# Substitutions in a minibinder against a streptococcal thioesterase domain-containing protein

Target, a Streptococcus thioesterase domain-containing protein (possibly a single domain): MLDKLDLQPITVLDDYQATMLNEKEVLLTTKVTEKSLNPYGMAHGGFLFTLADSVAGLTTVARGSYSVTLQSNIHYMKAAKLGDTLSVIGSCTHDGSRTKVVEVKIENQDKQLLASASFTMFVTGKVE

Starting minibinder, 69 residues: SIRADKIRVARKHGISRAELAIHLLTLPGNRVIRGMNQDEIVDHYVENFGMDRDFMRDLVRLYARILAQ

Computed backbone of the complex, before any changes:
Amino acid sequence: MLDKLDLQPITVLDDYQATMLNEKEVLLTTKVTEKSLNPYGMAHGGFLFTLADSVAGLTTVARGSYSVTLQSNIHYMKAAKLGDTLSVIGSCTHDGSRTKVVEVKIENQDKQLLASASFTMFVTGKVE
Amino acid sequence: SIRADKIRVARKHGISRAELAIHLLTLPGNRVIRGMNQDEIVDHYVENFGMDRDFMRDLVRLYARILAQ
């Protein structure tokens, strides 16, 4: 009885698309749904952080590397609300062989800045 | 091979292998496509994200081959 429901990978994001803007930048787009809301009807800070962390990882893939997060910080400036379309832009600002730094901005459909973050990523492998 | 297929798909659509890798990583990250067949997944991305249909067909087939290994 546990074979399918309990063994499926846990997916933290509901629906998104990511595209490579250039060799150093990735854009992730998604919509805020009810699953992402805190009790006050605003997107959880953890949801926004998960978006930022995801795009940071994809930005290192754009540089040809797989990675894990070593260190990060995030600043939340404005709430994201149900139905917002979020644009999450990762920009690689340091492209070292063992570590990379990715700066992330999260904007809503009106180009208002909702959050900004910085990620130090540790290289674990190369994209083949 | 899967590697040869990745190279072929990237060349066909004029994208880098890094860009293809980003797309291949994002497919399994989406909860809403769980349980959809290949045509339904293609329709989802074309209709909801404006993705190119021929690219999405190739991407989904390539992902299915990866899973079959």

The target site had a hydrophobic patch, formed by Ala18, Met20, Leu58, Val61 and Ala62, and a more polar stretch running from Asp14 to Gln17. The binder's second helix covered the patch, while the following loop and third helix met the polar stretch.

All structures were modelled, and every effect on binding was judged from a predicted interface rather than measured. Each round altered the best design so far, called the reference, and substitutions were carried forward only where stated.

## Round 1: Leu25Met

Binder Leu25, in the second helix, rested against target Leu58 and Val61. Methionine was predicted to be tolerated. It kept both contacts and also reached target Tyr66, apparently without benefit, so leucine stayed.

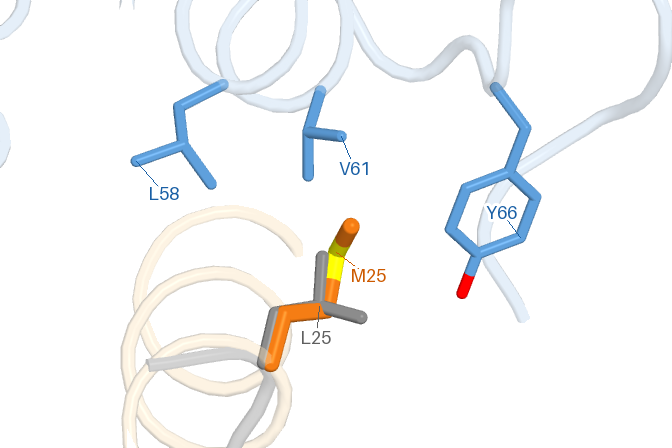
Leu25Met, with the old side chain in gray, the new one in orange, and target Leu58, Val61 and Tyr66 in blue. Throughout, dashed lines are the polar contacts of just the one model drawn; only those that persist from model to model count as bonds in the text.

## Round 2: Ser16Leu

Binder Ser16, in the loop before the second helix, grazed target Met20. Leucine was predicted to be severely damaging. The complex could not be modelled reliably, but a bulky side chain may have crowded this turn.

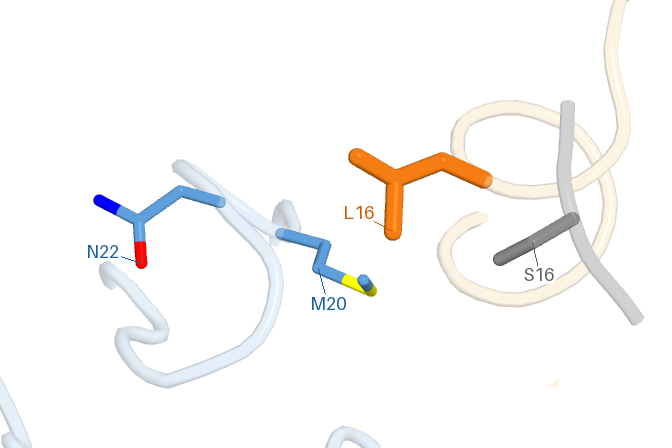
Ser16Leu, overlaid on the earlier pose, with target Met20 and Asn22.

## Round 3: Arg34Gln

Binder loop residue Arg34 made only glancing contact with target Thr11. With glutamine, predicted binding was essentially unchanged. The new side chain found no lasting partner, suggesting that the original contact and charge contributed little.

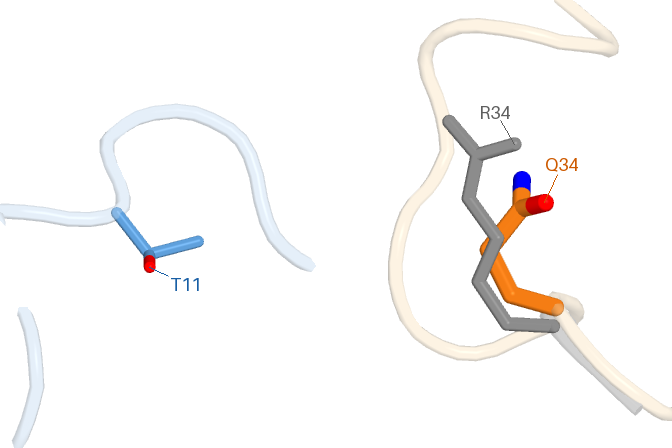
Arg34Gln with target Thr11.

## Round 4: Arg31Lys and Phe49Tyr

Binder loop residue Arg31 formed a salt bridge and a backbone hydrogen bond with target Asp14, and hydrogen-bonded to the backbone of target Thr11. Phe49, in the binder's third helix, lay against target Asp15, Tyr16 and Gln17. The double variant was predicted to bind worse and gave no dependable pose. Lysine may not have reproduced arginine's hydrogen bonding, but this round could not separate the substitutions.

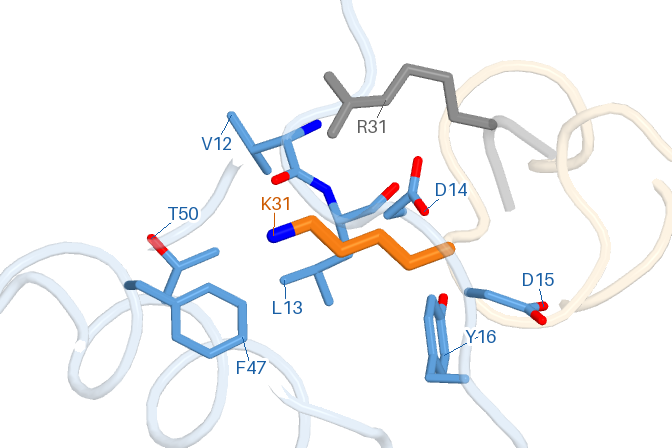
Arg31Lys, overlaid on the earlier pose, with target Val12 through Tyr16, Phe47 and Thr50.

## Round 5: Val32Ala

Binder loop residue Val32 touched target Asp14 and Asp15, and its backbone hydrogen-bonded to that of Asp14. The alanine variant was expected to be a much weaker binder. Its placement was uncertain; in this background, losing two methyl groups may have left the loop poorly supported.

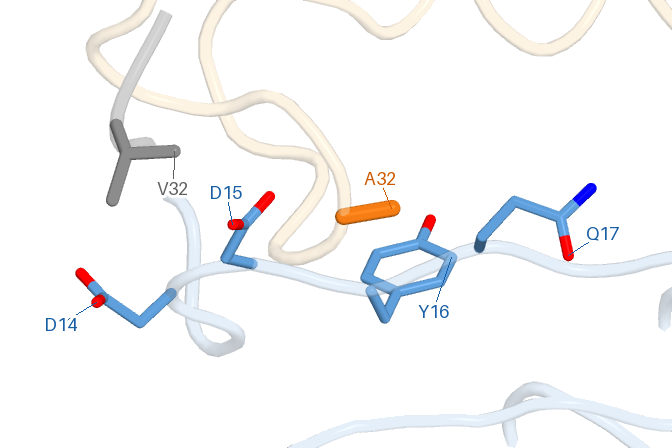
Val32Ala, overlaid on the earlier pose, with target Asp14 through Gln17.

## Round 6: Thr26Leu

Thr26, in the binder's second helix, contacted target Tyr16 and Leu58. Leucine was predicted to weaken binding. It added contact with target Ala18, and the backbones of binder Leu26 and Gly29 hydrogen-bonded to target Tyr16, while binder Asn30 lost its bond to that residue's backbone. The rearrangement may have cost more than the extra packing returned.

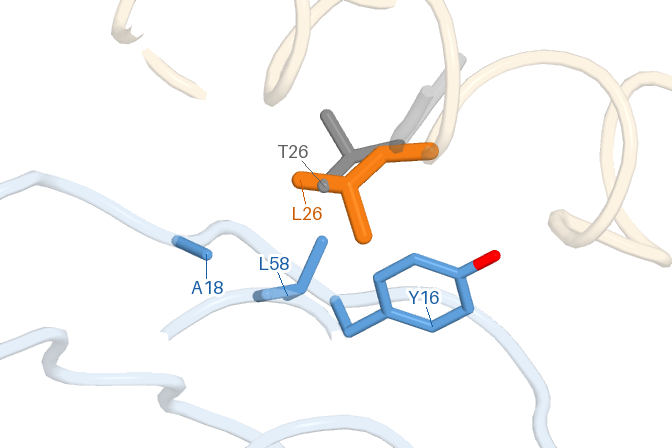
Thr26Leu with target Tyr16, Ala18 and Leu58.

## Round 7: Arg3Tyr

Arg3, in the binder's first helix, formed a salt bridge with target Glu128. Predicted binding was reduced with tyrosine. No reliable pose emerged, leaving it unclear whether the missing charge or the added aromatic ring was responsible.

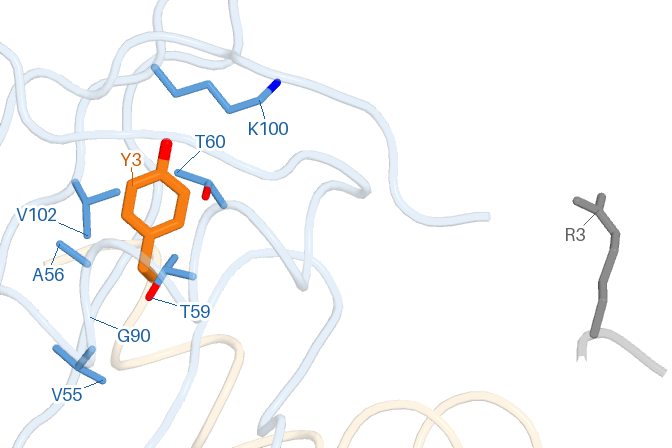
Arg3Tyr, overlaid on the earlier pose, with target residues including Val55, Ala56, Thr59 and Thr60.

## Round 8: Arg3Glu and Val32Ile

These substitutions reversed the binder charge facing target Glu128 and enlarged the side chain against target Asp14 and Asp15. Together they were predicted to be tolerated, and neither was kept. Binder Glu3 had no stable target contact, Ile32 preserved valine's contacts, and Arg31 lost its bond to target Thr11 and its proximity to the like-charged target Lys35. The Glu128 salt bridge seemed dispensable, unless isoleucine compensated.

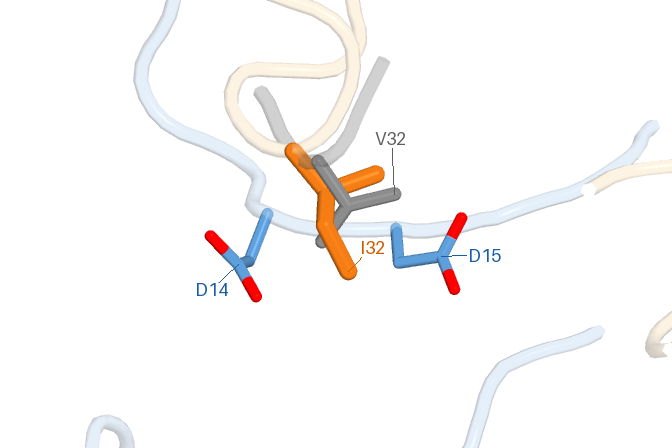
Val32Ile with target Asp14 and Asp15.

## Round 9: Arg17Asn and Met51Leu

Binder Arg17, in the second helix, hydrogen-bonded to the backbone of target Glu128, and binder loop residue Met51 touched target Gln17. The pair was predicted to weaken binding greatly. There was no trustworthy pose. Asparagine may have been too short to reach Glu128, although either substitution could have contributed.

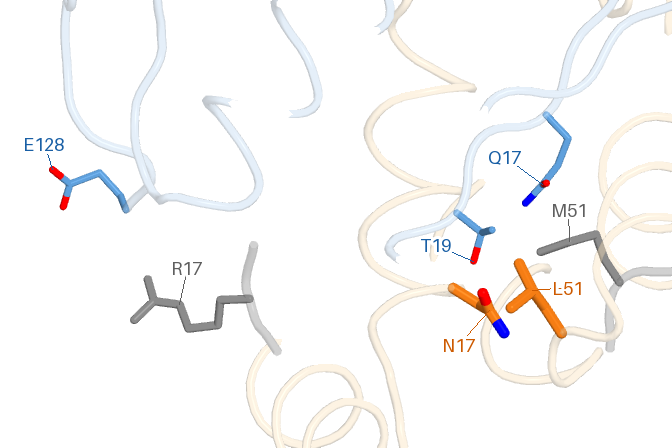
Arg17Asn and Met51Leu, overlaid on the earlier pose, with target Gln17, Thr19 and Glu128.

## Round 10: Arg34Met

Binder Arg34, which brushed target Thr11, was next replaced by a hydrophobic residue. Predicted binding stayed about the same. Like glutamine, methionine made no persistent target contact, consistent with a peripheral position.

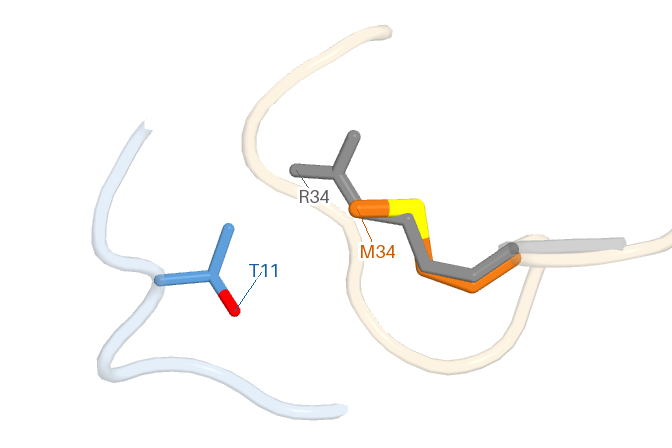
Arg34Met with target Thr11.

## Round 11: Ala18Met

The binder's Ala18, in the second helix, sat against target Ala62. The methionine variant was predicted to bind far worse and could not be placed with confidence. Facing alanines let helices approach closely, so a long side chain probably lacked room.

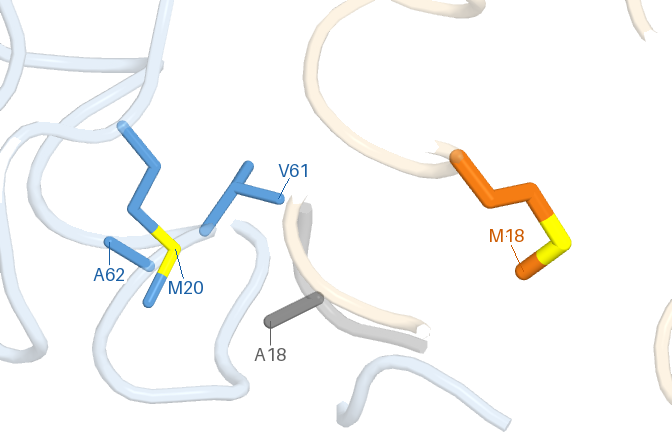
Ala18Met, overlaid on the earlier pose, with target Met20, Val61 and Ala62.

## Round 12: Glu19Val and Met51Gln

Binder Glu19, in the second helix, leaned on target Met20, as binder Met51 did on target Gln17. The combination was predicted to be damaging. Val19 retained its contact, Gln51 only skimmed Gln17, and binder Arg31 gained a backbone bond to target Leu13. Looser packing at position 51 was a possible cause, but neither substitution was tested alone.

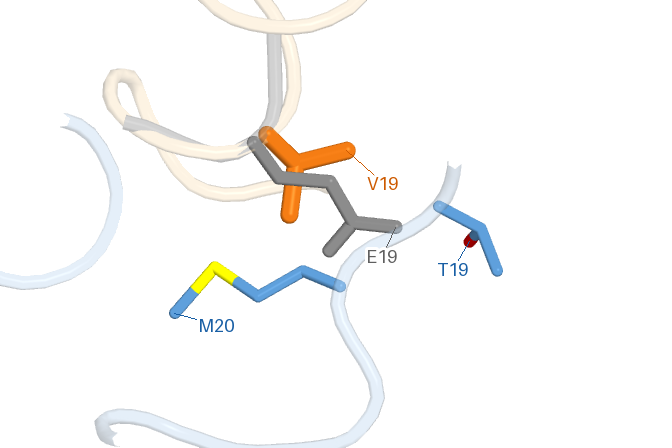
Glu19Val with target Thr19 and Met20.

## Round 13: Phe49Tyr

Binder Phe49, lying against target Asp15, Tyr16 and Gln17, was now changed alone. Tyrosine was predicted to strengthen binding, and this variant became the reference. The ring kept its contacts, while new hydrogen bonds reached the Asp15 side chain and the backbones of Asp15 and Tyr16. The added hydroxyl probably satisfied polar groups beside the ring. This also implicated Arg31Lys in the round 4 loss.

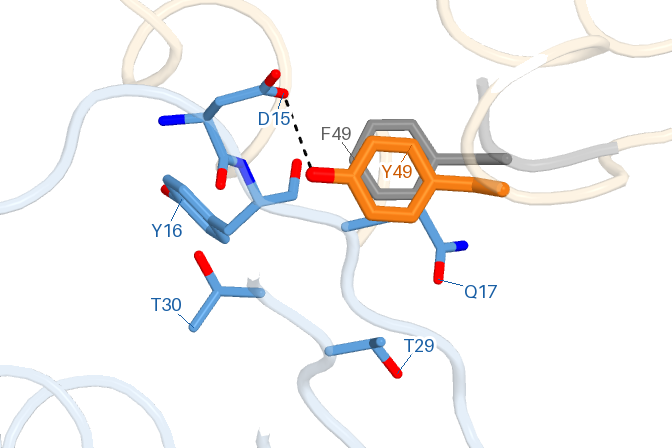
Phe49Tyr with target Asp15, Tyr16, Gln17, Thr29 and Thr30.

## Round 14: Asn30Asp and Met51Leu

Binder loop residue Asn30 touched target Asp15 and Tyr16 and bonded to the latter's backbone; binder Met51 contacted target Gln17. Predicted binding was about unchanged, and the reference stood. Leu51 maintained its contact, whereas Asp30 disengaged, perhaps repelled by the acidic target loop. Leucine's acceptance here pointed toward Arg17Asn as the problem in round 9, though the backgrounds differed.

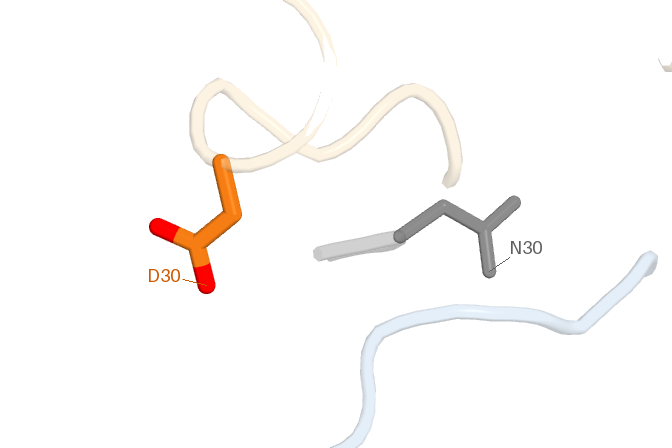
Asn30Asp, with the old binder overlaid on the new pose and no target residue near enough to draw.

## Round 15: Val32Ala

Binder Val32, still against target Asp14 and Asp15, was shortened again, now with Tyr49 present. Predicted binding was sharply reduced. No credible pose resulted, so tyrosine's extra hydrogen bonds apparently could not offset the change.

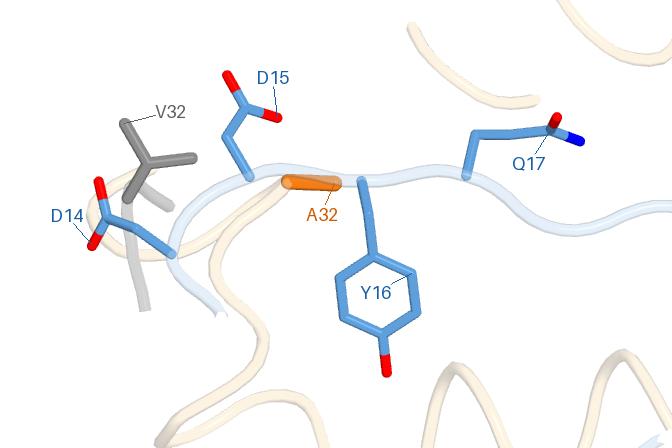
Val32Ala, overlaid on the earlier design's pose, with target Asp14, Asp15, Tyr16 and Gln17.

## Round 16: Pro28Arg

Pro28, at the end of the binder's second helix, had no consistent target contact. Arginine was predicted to be advantageous and joined Tyr49 in the reference. It found no steady partner either, although binder Asn30 gained a hydrogen bond to target Asp15. The benefit may have been indirect, through a less constrained backbone or long-range attraction to acidic target residues.

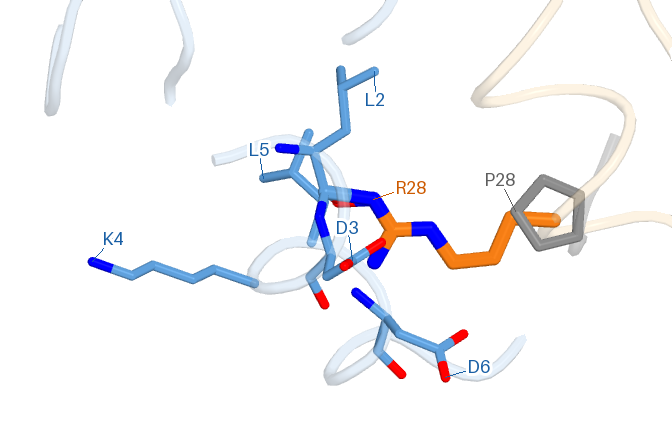
Pro28Arg with target Leu2, Asp3, Lys4, Leu5 and Asp6.

## Round 17: Val32Ala and Tyr45Phe

In this reference, binder Val32 kept its backbone bond to target Asp14 but packed only against Asp15. Tyr45, in the binder's third helix, touched target Gln17. The double variant was expected to be a stronger binder and became the reference.

Ala32 and Phe45 preserved those contacts, while binder Asn30 lost its bond to target Asp15, so the contacts did not explain the gain. Arg28 or Phe45 may have let the binder loop settle without valine's bulk, but neither new substitution could be credited alone.

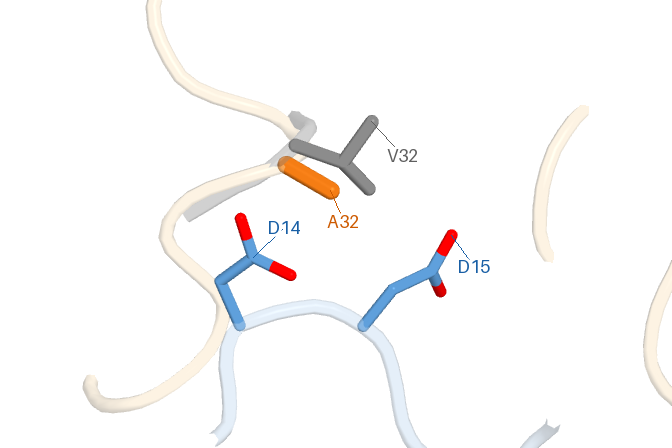
Val32Ala with target Asp14 and Asp15.

## Round 18: Ile22His

Ile22, in the binder's second helix, nestled among target Ala18, Met20, Leu58, Val61 and Ala62. Histidine was predicted to be highly damaging. It reached target Val26 and hydrogen-bonded to the backbones of Leu58 and Ala62, but lost Ala18 and Val61. Binder Arg3 also lost its salt bridge, and binder Tyr49 its bond to the target Asp15 backbone. A polar ring probably fitted this hydrophobic patch poorly despite its new bonds.

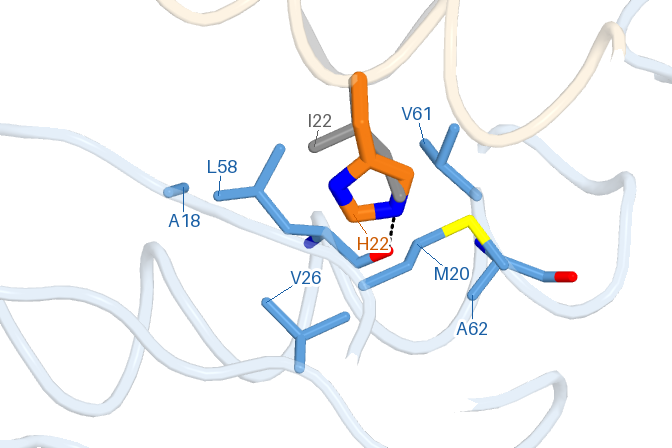
Ile22His with target Ala18, Met20, Val26, Leu58, Val61 and Ala62.

## The final design

The best design came from round 17 and carried Pro28Arg, Val32Ala, Tyr45Phe and Phe49Tyr. It was predicted to bind far better than the start, with a confidently modelled interface.

Final sequence: SIRADKIRVARKHGISRAELAIHLLTLRGNRAIRGMNQDEIVDHFVENYGMDRDFMRDLVRLYARILAQ

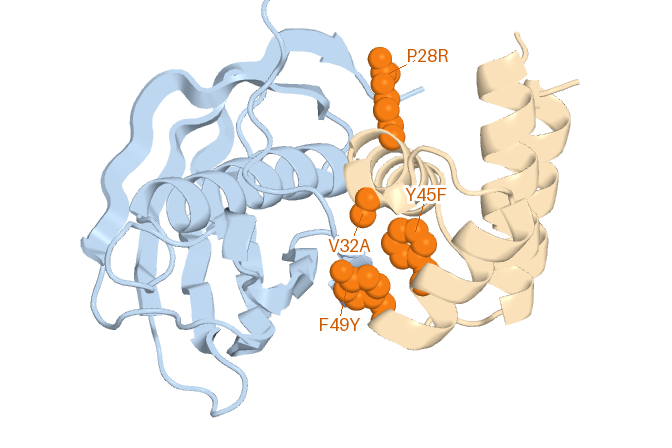
The final complex, with the target in pale blue, the binder in pale orange, and side chains that differ from the start as orange spheres.

## What this target wants from a binder

Against the hydrophobic patch, the predictions favored a binder helix with small Ala18, aliphatic Ile22, leucine or methionine at 25, and threonine over leucine at 26. Along the target's polar stretch, they favored backbone pairing from binder positions 31 and 32, and a tyrosine at 49 that both packed and hydrogen-bonded. Arginine was preferred over proline at 28, and paired substitutions suggested keeping it at 17 and 31. Position 34 was permissive.

The predictions argued against bulk at binder positions 16 and 18, histidine at 22, tyrosine at 3, and Glu19Val combined with Met51Gln. Alanine at 32 was favored only alongside Arg28 and Phe45; without them, the predictions called for a branched side chain such as valine.